Changes to a nanobody modelled against TonB

The target is the energy transducer TonB from Gemmatimonas sp.: MPDERPQMLNDDLPFRYPVAMYQRKVQGNVILRLFVDADGRVVPDSIRIAEPSGHAALDSAALAGASQLRFRPARLRGTPMAVVLRYPVHFRHPQGAPLPADSL

The starting nanobody, numbered sequentially like the target, is: DVQLQASGGGSVQAGGSLRLSCVASQNLSIFYPLGWYRQVPGSQRERVALIKDGGLIYAGSVEGRFTISRDNAKNSIYLQMNNLKPEDSAVYYCRASLFFPYWGQGTQVTVSS

The two are predicted to dock like this:
């Protein structure tokens, strides 16, 4: 059981908003299941959709970018360790209305 | 199309303060990275401060002196810069990251000894 959760390191999210979805202002969330190793790398063959967005194009975009994520790895008492991570990918359009769960 | 307008730069003596502002032309999601970068001629742009899902990140050289914040109602992010040093002199750029980065035009900060 880690005592420090993984922290995403990328300055830019590696997810491309599909052009057709962007033009239609379709928004959504894709919850990925990722295996993040002790070096903070996503194991590509481990990438799964845990909760789809309801839009296949958004789901595919999340899968395509997930291996480019980099993490400070999970730790247990200072030692890096591998972990399975649920990672939300948010697709939000600048002119789209906020989704109900976007702010608390 | 998202446009970013940075302002608030200027000249100040060492130890002084400045506040940078960046206004976006469109509402930006809280889930996408927003921040400030700076560049001295002949060097790469470096991250100064970033708001992203999971918290705030500062360059080590500015931690404790600079504070990034956002005002969602005004589509704005800010950089409060206190206890300025000559090495903070640079062009400061705001950046919003969606499916590709949007950059402001930059605002010059000059700190004299």
């Amino acid at each position: 059981m880690p005592d420090e959760r993984p922290q995403m390191l990328n300055d830019d999210l590696p997810f491309r908003y599909p052009v057709a979805m962007y033009q239609r202002k379709v928004q959504g969330n894709v919850i990925l299941r990722l295996f993040v190793d002790a070096d903070g790398r996503v194991v590509p063959d481990s990438i799964r959709i845990a909760e789809p967005s309801g839009h296949a194009a958004l789901d595919s975009a999340a899968l395509a970018g997930a291996s480019q994520l980099r993490f400070r790895p999970a730790r247990l008492r200072g030692t890096p360790m591998a972990v399975v991570l649920r990672y939300p990918v948010h697709f939000r359009h600048p002119q789209g209305a906020p989704l109900p769960a976007d702010s608390l | 199309d998202v446009q970013l307008q940075a302002s608030g730069g200027g000249s100040v003596q060492a130890g002084g303060s400045l506040r940078l502002s960046c206004v976006a032309s469109q509402n930006l999601s809280i889930f996408y990275p927003l921040g400030w970068y700076r560049q001295v001629p002949g060097s790469q742009r470096e991250r100064v401060a970033l708001i992203k899902d999971g918290g705030l990140i500062y360059a080590g050289s500015v931690e404790g002196r600079f504070t990034i914040s956002r005002d969602n109602a005004k589509n704005s992010i800010y950089l409060q810069m206190n206890n300025l040093k000559p090495e903070d002199s640079a062009v400061y750029y705001c950046r919003a990251s969606l499916f590709f980065p949007y950059w402001g035009q930059g605002t010059q900060v000059t700190v004299s000894s």

However plausible they seem, all structures and binding effects here are computed, not measured.

Step 1. The binder changes are F31I and K52E. F31, in CDR1, lies against target H90, R92 and D102, while K52, in CDR2, touches target M8 and hydrogen-bonds to the backbone of M8 and N10. Judged against the starting design, the variant's predicted hold is far looser, and both changes are dropped. No reliable pose emerges. Glutamate cannot donate lysine's hydrogen bonds, a plausible cause, although F31I may also contribute.

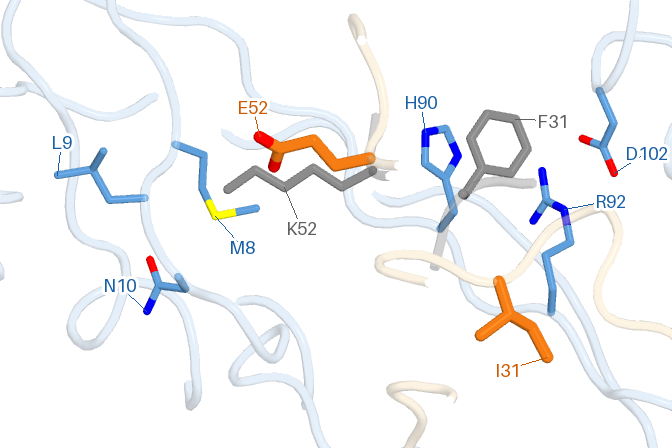
K52E and F31I, laid onto the earlier pose near target M8, N10, H90 and R92, with old side chains gray, new ones orange and target residues blue. Only one of the repeated predictions is pictured each time, with dashes for its possible hydrogen bonds; only those that persist from model to model count as bonds in the text.

Step 2. P33I replaces a CDR1 proline that rests on target L13. With it applied, binding is expected to be much reduced, so the starting design stays. The complex cannot be modelled with confidence. Proline may help shape this version of the loop.

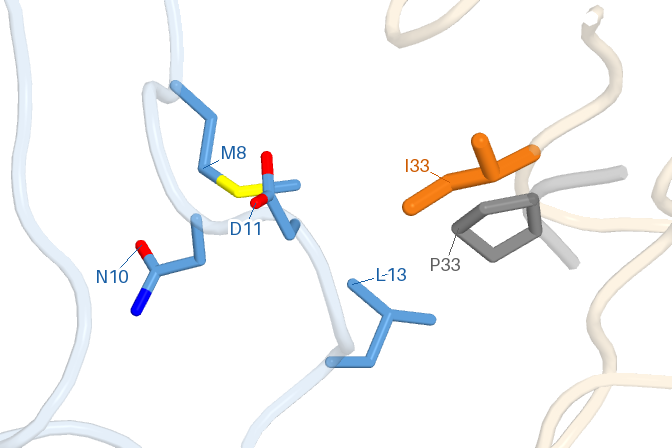
P33I with target M8, N10, D11 and L13.

Step 3. F31Y alters the ring beside target H90, R92 and D102, and F99L alters a CDR3 ring that meets target Y17 and Y22. In this variant, the computed hold is essentially unchanged, and neither change is kept. Y31 still touches H90 and R92 and adds a hydrogen bond to D102, while L99 reaches both tyrosines. Similar side chains apparently do similar work here.

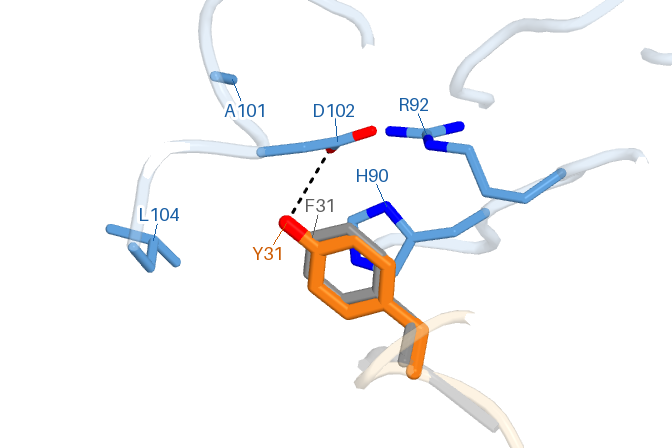
F31Y with target H90, R92 and D102.

Step 4. L98N makes polar a CDR3 leucine that only grazes target P94. Its predicted effect, judged against the starting design, is a reduction in binding, and it is set aside. No dependable pose is found, and so slight an original contact does not explain the loss.

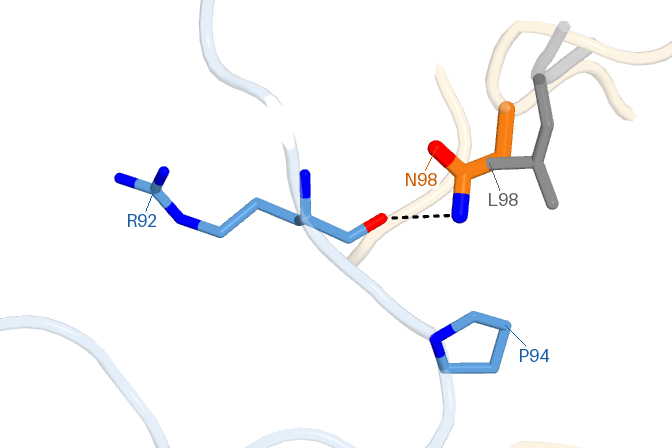
L98N with target R92 and P94.

Step 5. Y32R and P33I change neighbouring CDR1 residues. Both originals touch target L13, and Y32 also lies against target R92 and hydrogen-bonds to the backbone of H90 and R92. Introduced together, the changes produce a predicted gain, giving a new best design so far. The pose shifts: R32 meets L13, hydrogen-bonds to H90 and forms a salt bridge with target D102, while I33 contacts target D11 and D12. Binder I30 settles onto R92 and P94 as S29 and F31 lose contacts. Since P33I alone fares badly, isoleucine seems to need the setting that arginine provides.

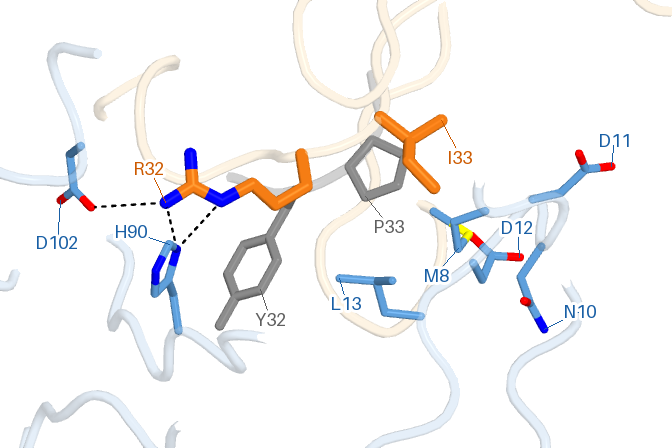
Y32R and P33I with target D11, D12, L13, H90 and D102.

Step 6. G54D adds a side chain at a CDR2 position with no lasting target contact. Relative to the best design so far, the variant is predicted to bind better, and the change is carried forward. D54 hydrogen-bonds to the backbone of target M8, and binder Y37 to target D11, although R32 gives up its bonds to target H90 and D102. Extra anchoring along the target's N-terminal loop may outweigh that loss.

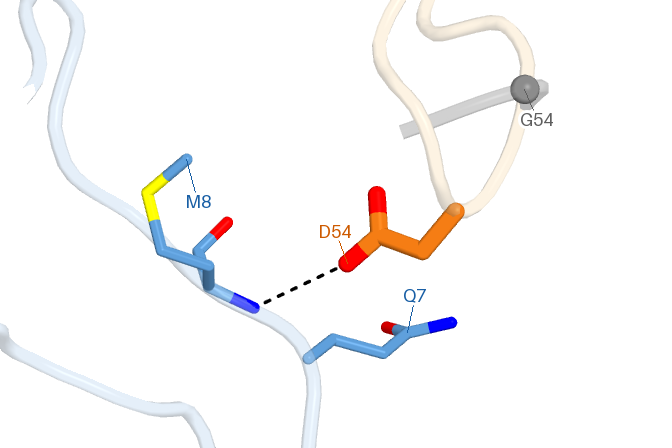
G54D with target Q7 and M8, the old binder laid onto the new pose.

Step 7. Q26E and S97D add two acids. Q26, in CDR1, brushes target P94 and Q95, and S97, in CDR3, hydrogen-bonds to target D12. Judged against the best design so far, the modelled hold is looser, and the pair is discarded. E26 still grazes P94. D97 bonds to the backbone of target L13 but brings its negative charge close to D12, so repulsion is a likely cause.

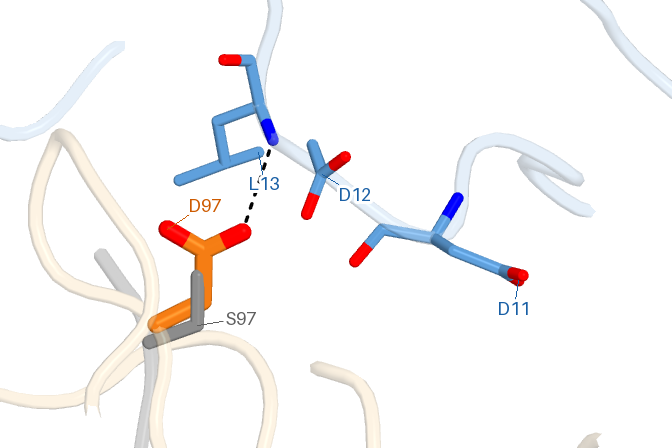
S97D with target D11, D12 and L13.

Step 8. The changes are S29V in CDR1 and R95I in CDR3. S29 hardly reaches target D102, whereas R95 forms a salt bridge with target D12 and hydrogen-bonds to the backbone of D11. With both applied, predicted binding is much reduced, and neither is kept. The binder adopts a different pose, with neither new residue in steady contact. Removing the positive partner of D12 is the likelier cause.

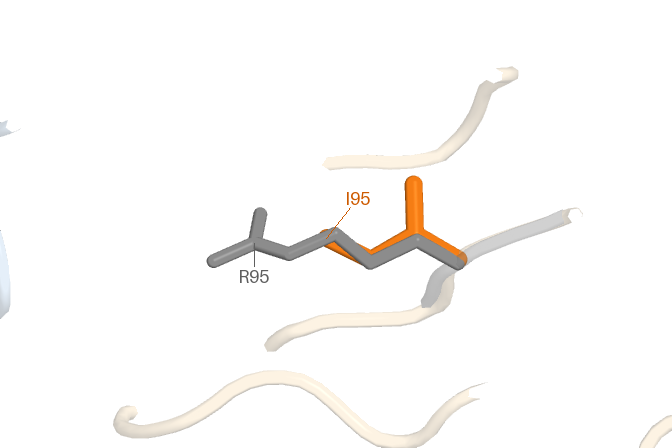
R95I, with the old binder laid onto the new pose and no target residue near enough to draw.

Step 9. S29D puts an acid in place of the serine that skims target D102. In this variant, the predicted hold is weaker, so the serine stays. D29 makes no stable contact, and binder F99 loses target L13 and V89, although R32 regains its bond to target H90. Repulsion from D102 could be unsettling the fit.

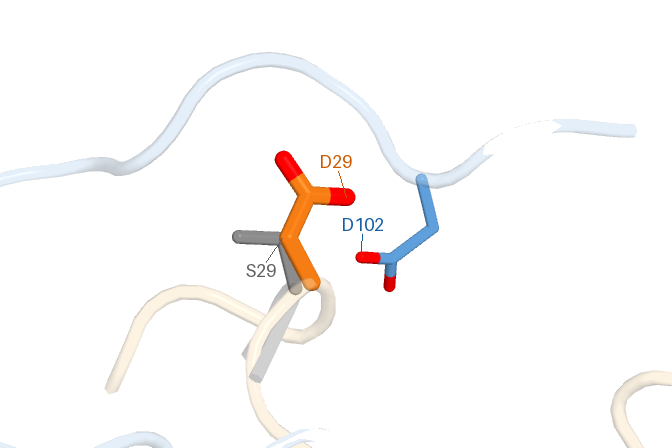
S29D with target D102.

Step 10. D54M replaces the aspartate bonded to target M8, and P101A replaces a CDR3 proline lying against target D12. Their computed effect, judged against the best design so far, is a large reduction, and both are dropped. M54 touches target Q7 instead, A101 has no steady contact, and binder Y37 loses its bond to target D11. Either change could loosen the grip on this loop.

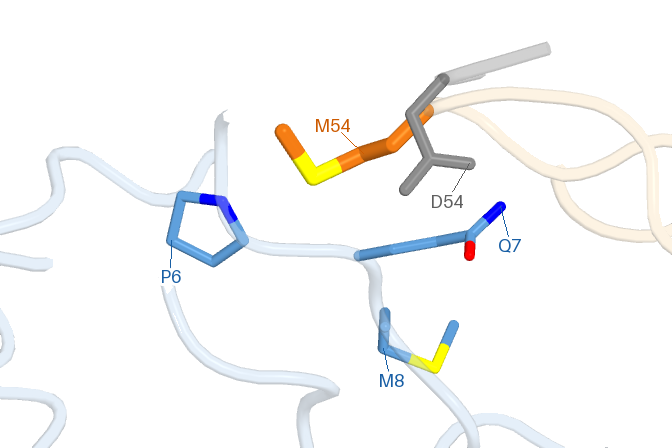
D54M with target P6, Q7 and M8.

Step 11. G55V fills out a CDR2 glycine with no steady contact, and L98N replaces the leucine now resting on target R92. Introduced into the best design so far, they produce a predicted gain and are carried forward. V55 just reaches target Q7, N98 makes a backbone-to-backbone hydrogen bond with target L13, and R32 bonds to the backbone of target P88. Binder D54 and Y37 lose their hydrogen bonds to the target. The contrast with step 4 suggests that asparagine's value depends on its surroundings, though G55V may share the credit.

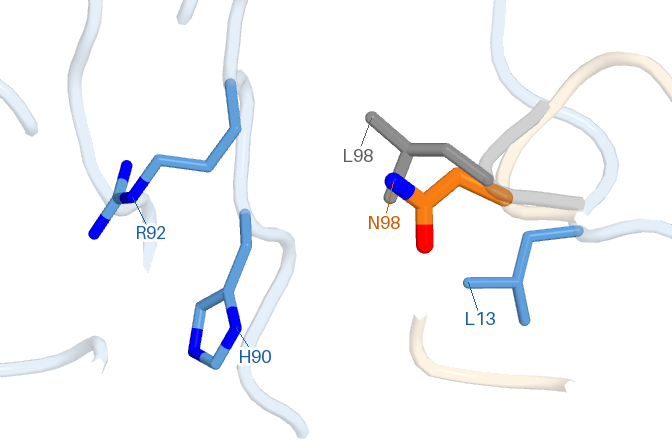
L98N with target L13, H90 and R92.

Step 12. D54G and L56T change two CDR2 residues that currently lack steady target contacts. Relative to the best design so far, the variant is expected to bind about the same, and it is not adopted. G54 grazes target L104 and T56 makes no lasting contact. The aspartate, useful in step 6, now appears dispensable.

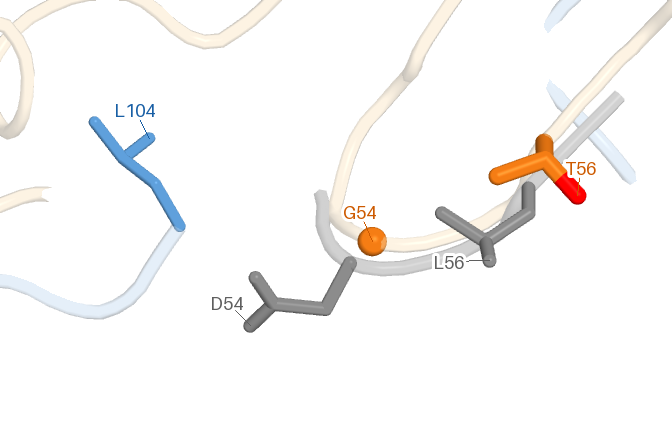
D54G and L56T with target L104.

Step 13. R32N shortens the arginine that lies against target L13 and P88 and bonds to the P88 backbone. Judged against the best design so far, the predicted hold is far looser, so arginine stays. N32 retains only the L13 contact, probably because it is too short to reach the strand carrying P88.

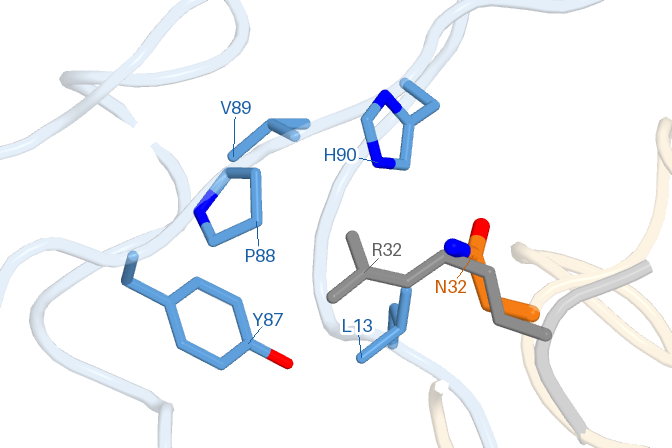
R32N with target L13, Y87, P88 and H90.

Step 14. D54G removes a side chain without steady contacts, and N98E replaces the residue whose backbone pairs with target L13. With both applied, computed binding is much reduced, and the variant is discarded. It has no trustworthy pose. Because D54G is tolerated in step 12, suspicion falls on glutamate, which adds negative charge to a loop that faces target D12.

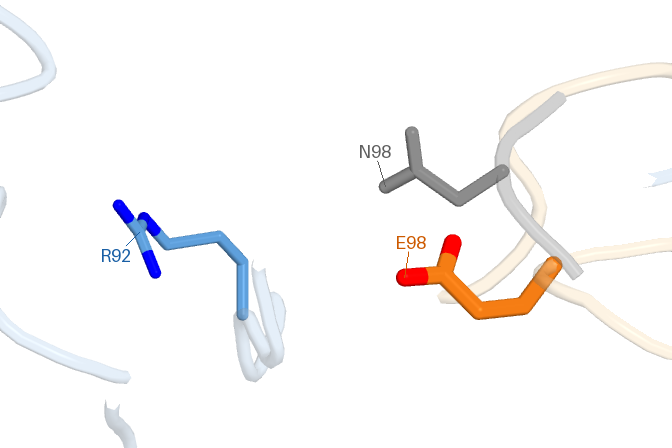
N98E with target R92.

Step 15. I30W and S97Y introduce large rings. I30 lies against target R92 and P94, and S97 hydrogen-bonds to target D12. In this variant, the modelled hold is far weaker, and neither change is kept. No convincing pose forms. Crowding at either site could be responsible.

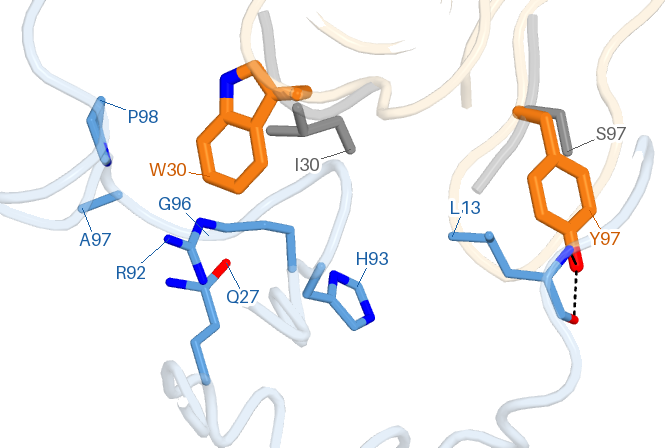
I30W and S97Y with target L13, R92 and H93.

Step 16. I57F changes a CDR2 residue with no steady contact, and S97T adds a methyl group to the serine bonded to target D12. Their predicted effect is roughly neutral, leaving the best design so far in place. T97 preserves the bond, suggesting that a small hydroxyl side chain suits this spot. F57 reaches target L9 and R32 engages target Y87, but binder K52 loses both backbone bonds, so gains and losses may cancel.

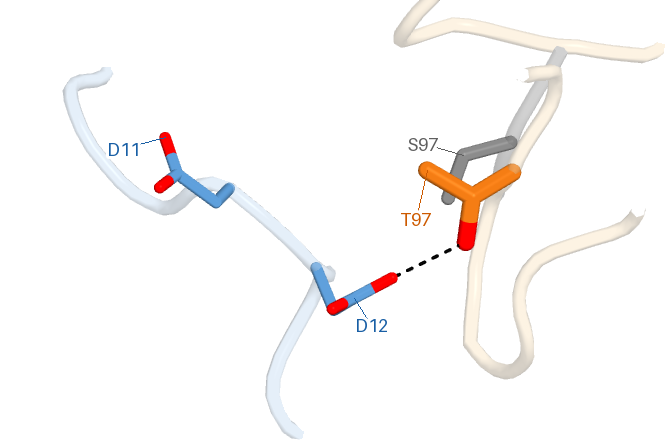
S97T with target D11 and D12.

Step 17. R95D reverses the charge of the arginine holding target D11 and D12, and F100N replaces a CDR3 ring that brushes D12. Introduced into the best design so far, they produce a large predicted loss and are dropped. The pose is uncertain. An acid facing two aspartates probably repels them, consistent with step 8, though F100N is not tested separately.

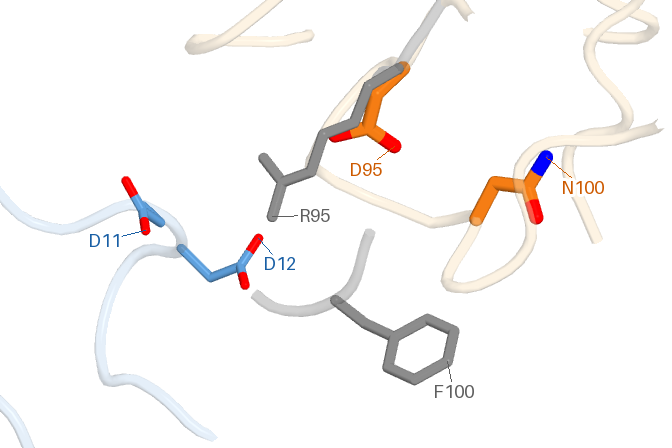
F100N and R95D, laid onto the earlier pose, with target D11 and D12.

Step 18. K52L and N98I put hydrophobic side chains at positions bonded to the target backbone, K52 at M8 and N10, and N98 at L13. Relative to the best design so far, the variant is predicted to bind far worse, and it is not kept. No reliable pose results. Leucine cannot supply lysine's bonds, and branched isoleucine may disturb the backbone pairing.

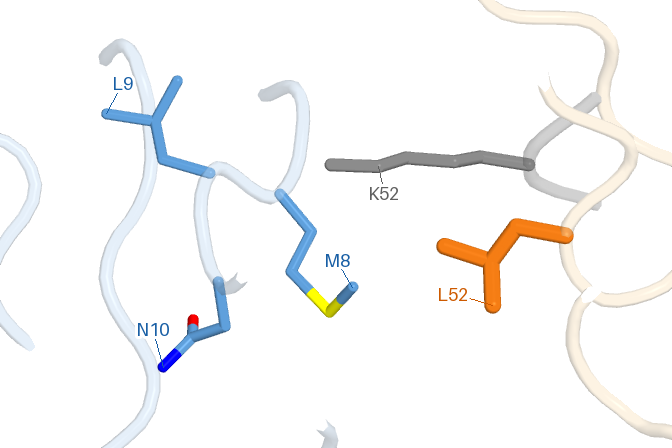
K52L with target M8, L9 and N10.

The overall best design comes from step 11 and carries Y32R, P33I, G54D, G55V and L98N. It is predicted to bind far better than the start, with a confidently modelled interface: DVQLQASGGGSVQAGGSLRLSCVASQNLSIFRILGWYRQVPGSQRERVALIKDDVLIYAGSVEGRFTISRDNAKNSIYLQMNNLKPEDSAVYYCRASNFFPYWGQGTQVTVSS

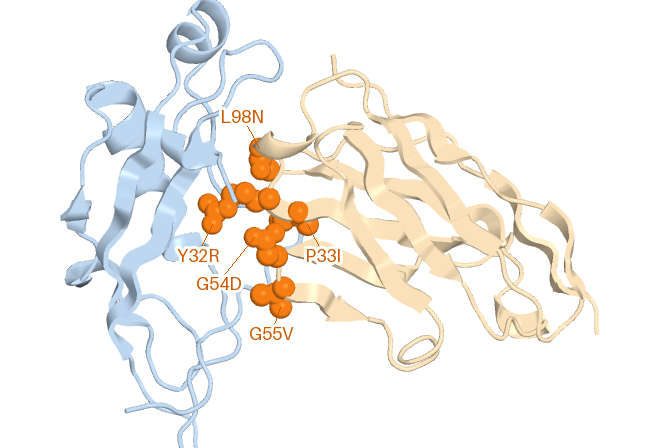
The whole final complex, target pale blue and binder pale orange, with side chains that differ from the start as orange spheres.

The predictions favor a binder that meets the target's acidic N-terminal loop with positive charges and hydrogen-bond donors. Binder R47 pairs with target D11, R95 with D12, and K52 with the backbone of M8 and N10, while position 97 suits serine or threonine. They also favor a long arginine at binder position 32, reaching target P88, and in that setting isoleucine at 33 and asparagine at 98. Hydrophobic contacts complete the interface: binder I30 lies against target R92 and P94, and F99 against target L13, F15, Y17, V89 and F91.

The predictions disfavor shortening R32 or adding an acid at binder position 29. With less certainty, because these changes come in pairs, they also disfavor acids at 95, 97 or 98, replacing K52 or R95, and bulky rings at 30 or 97.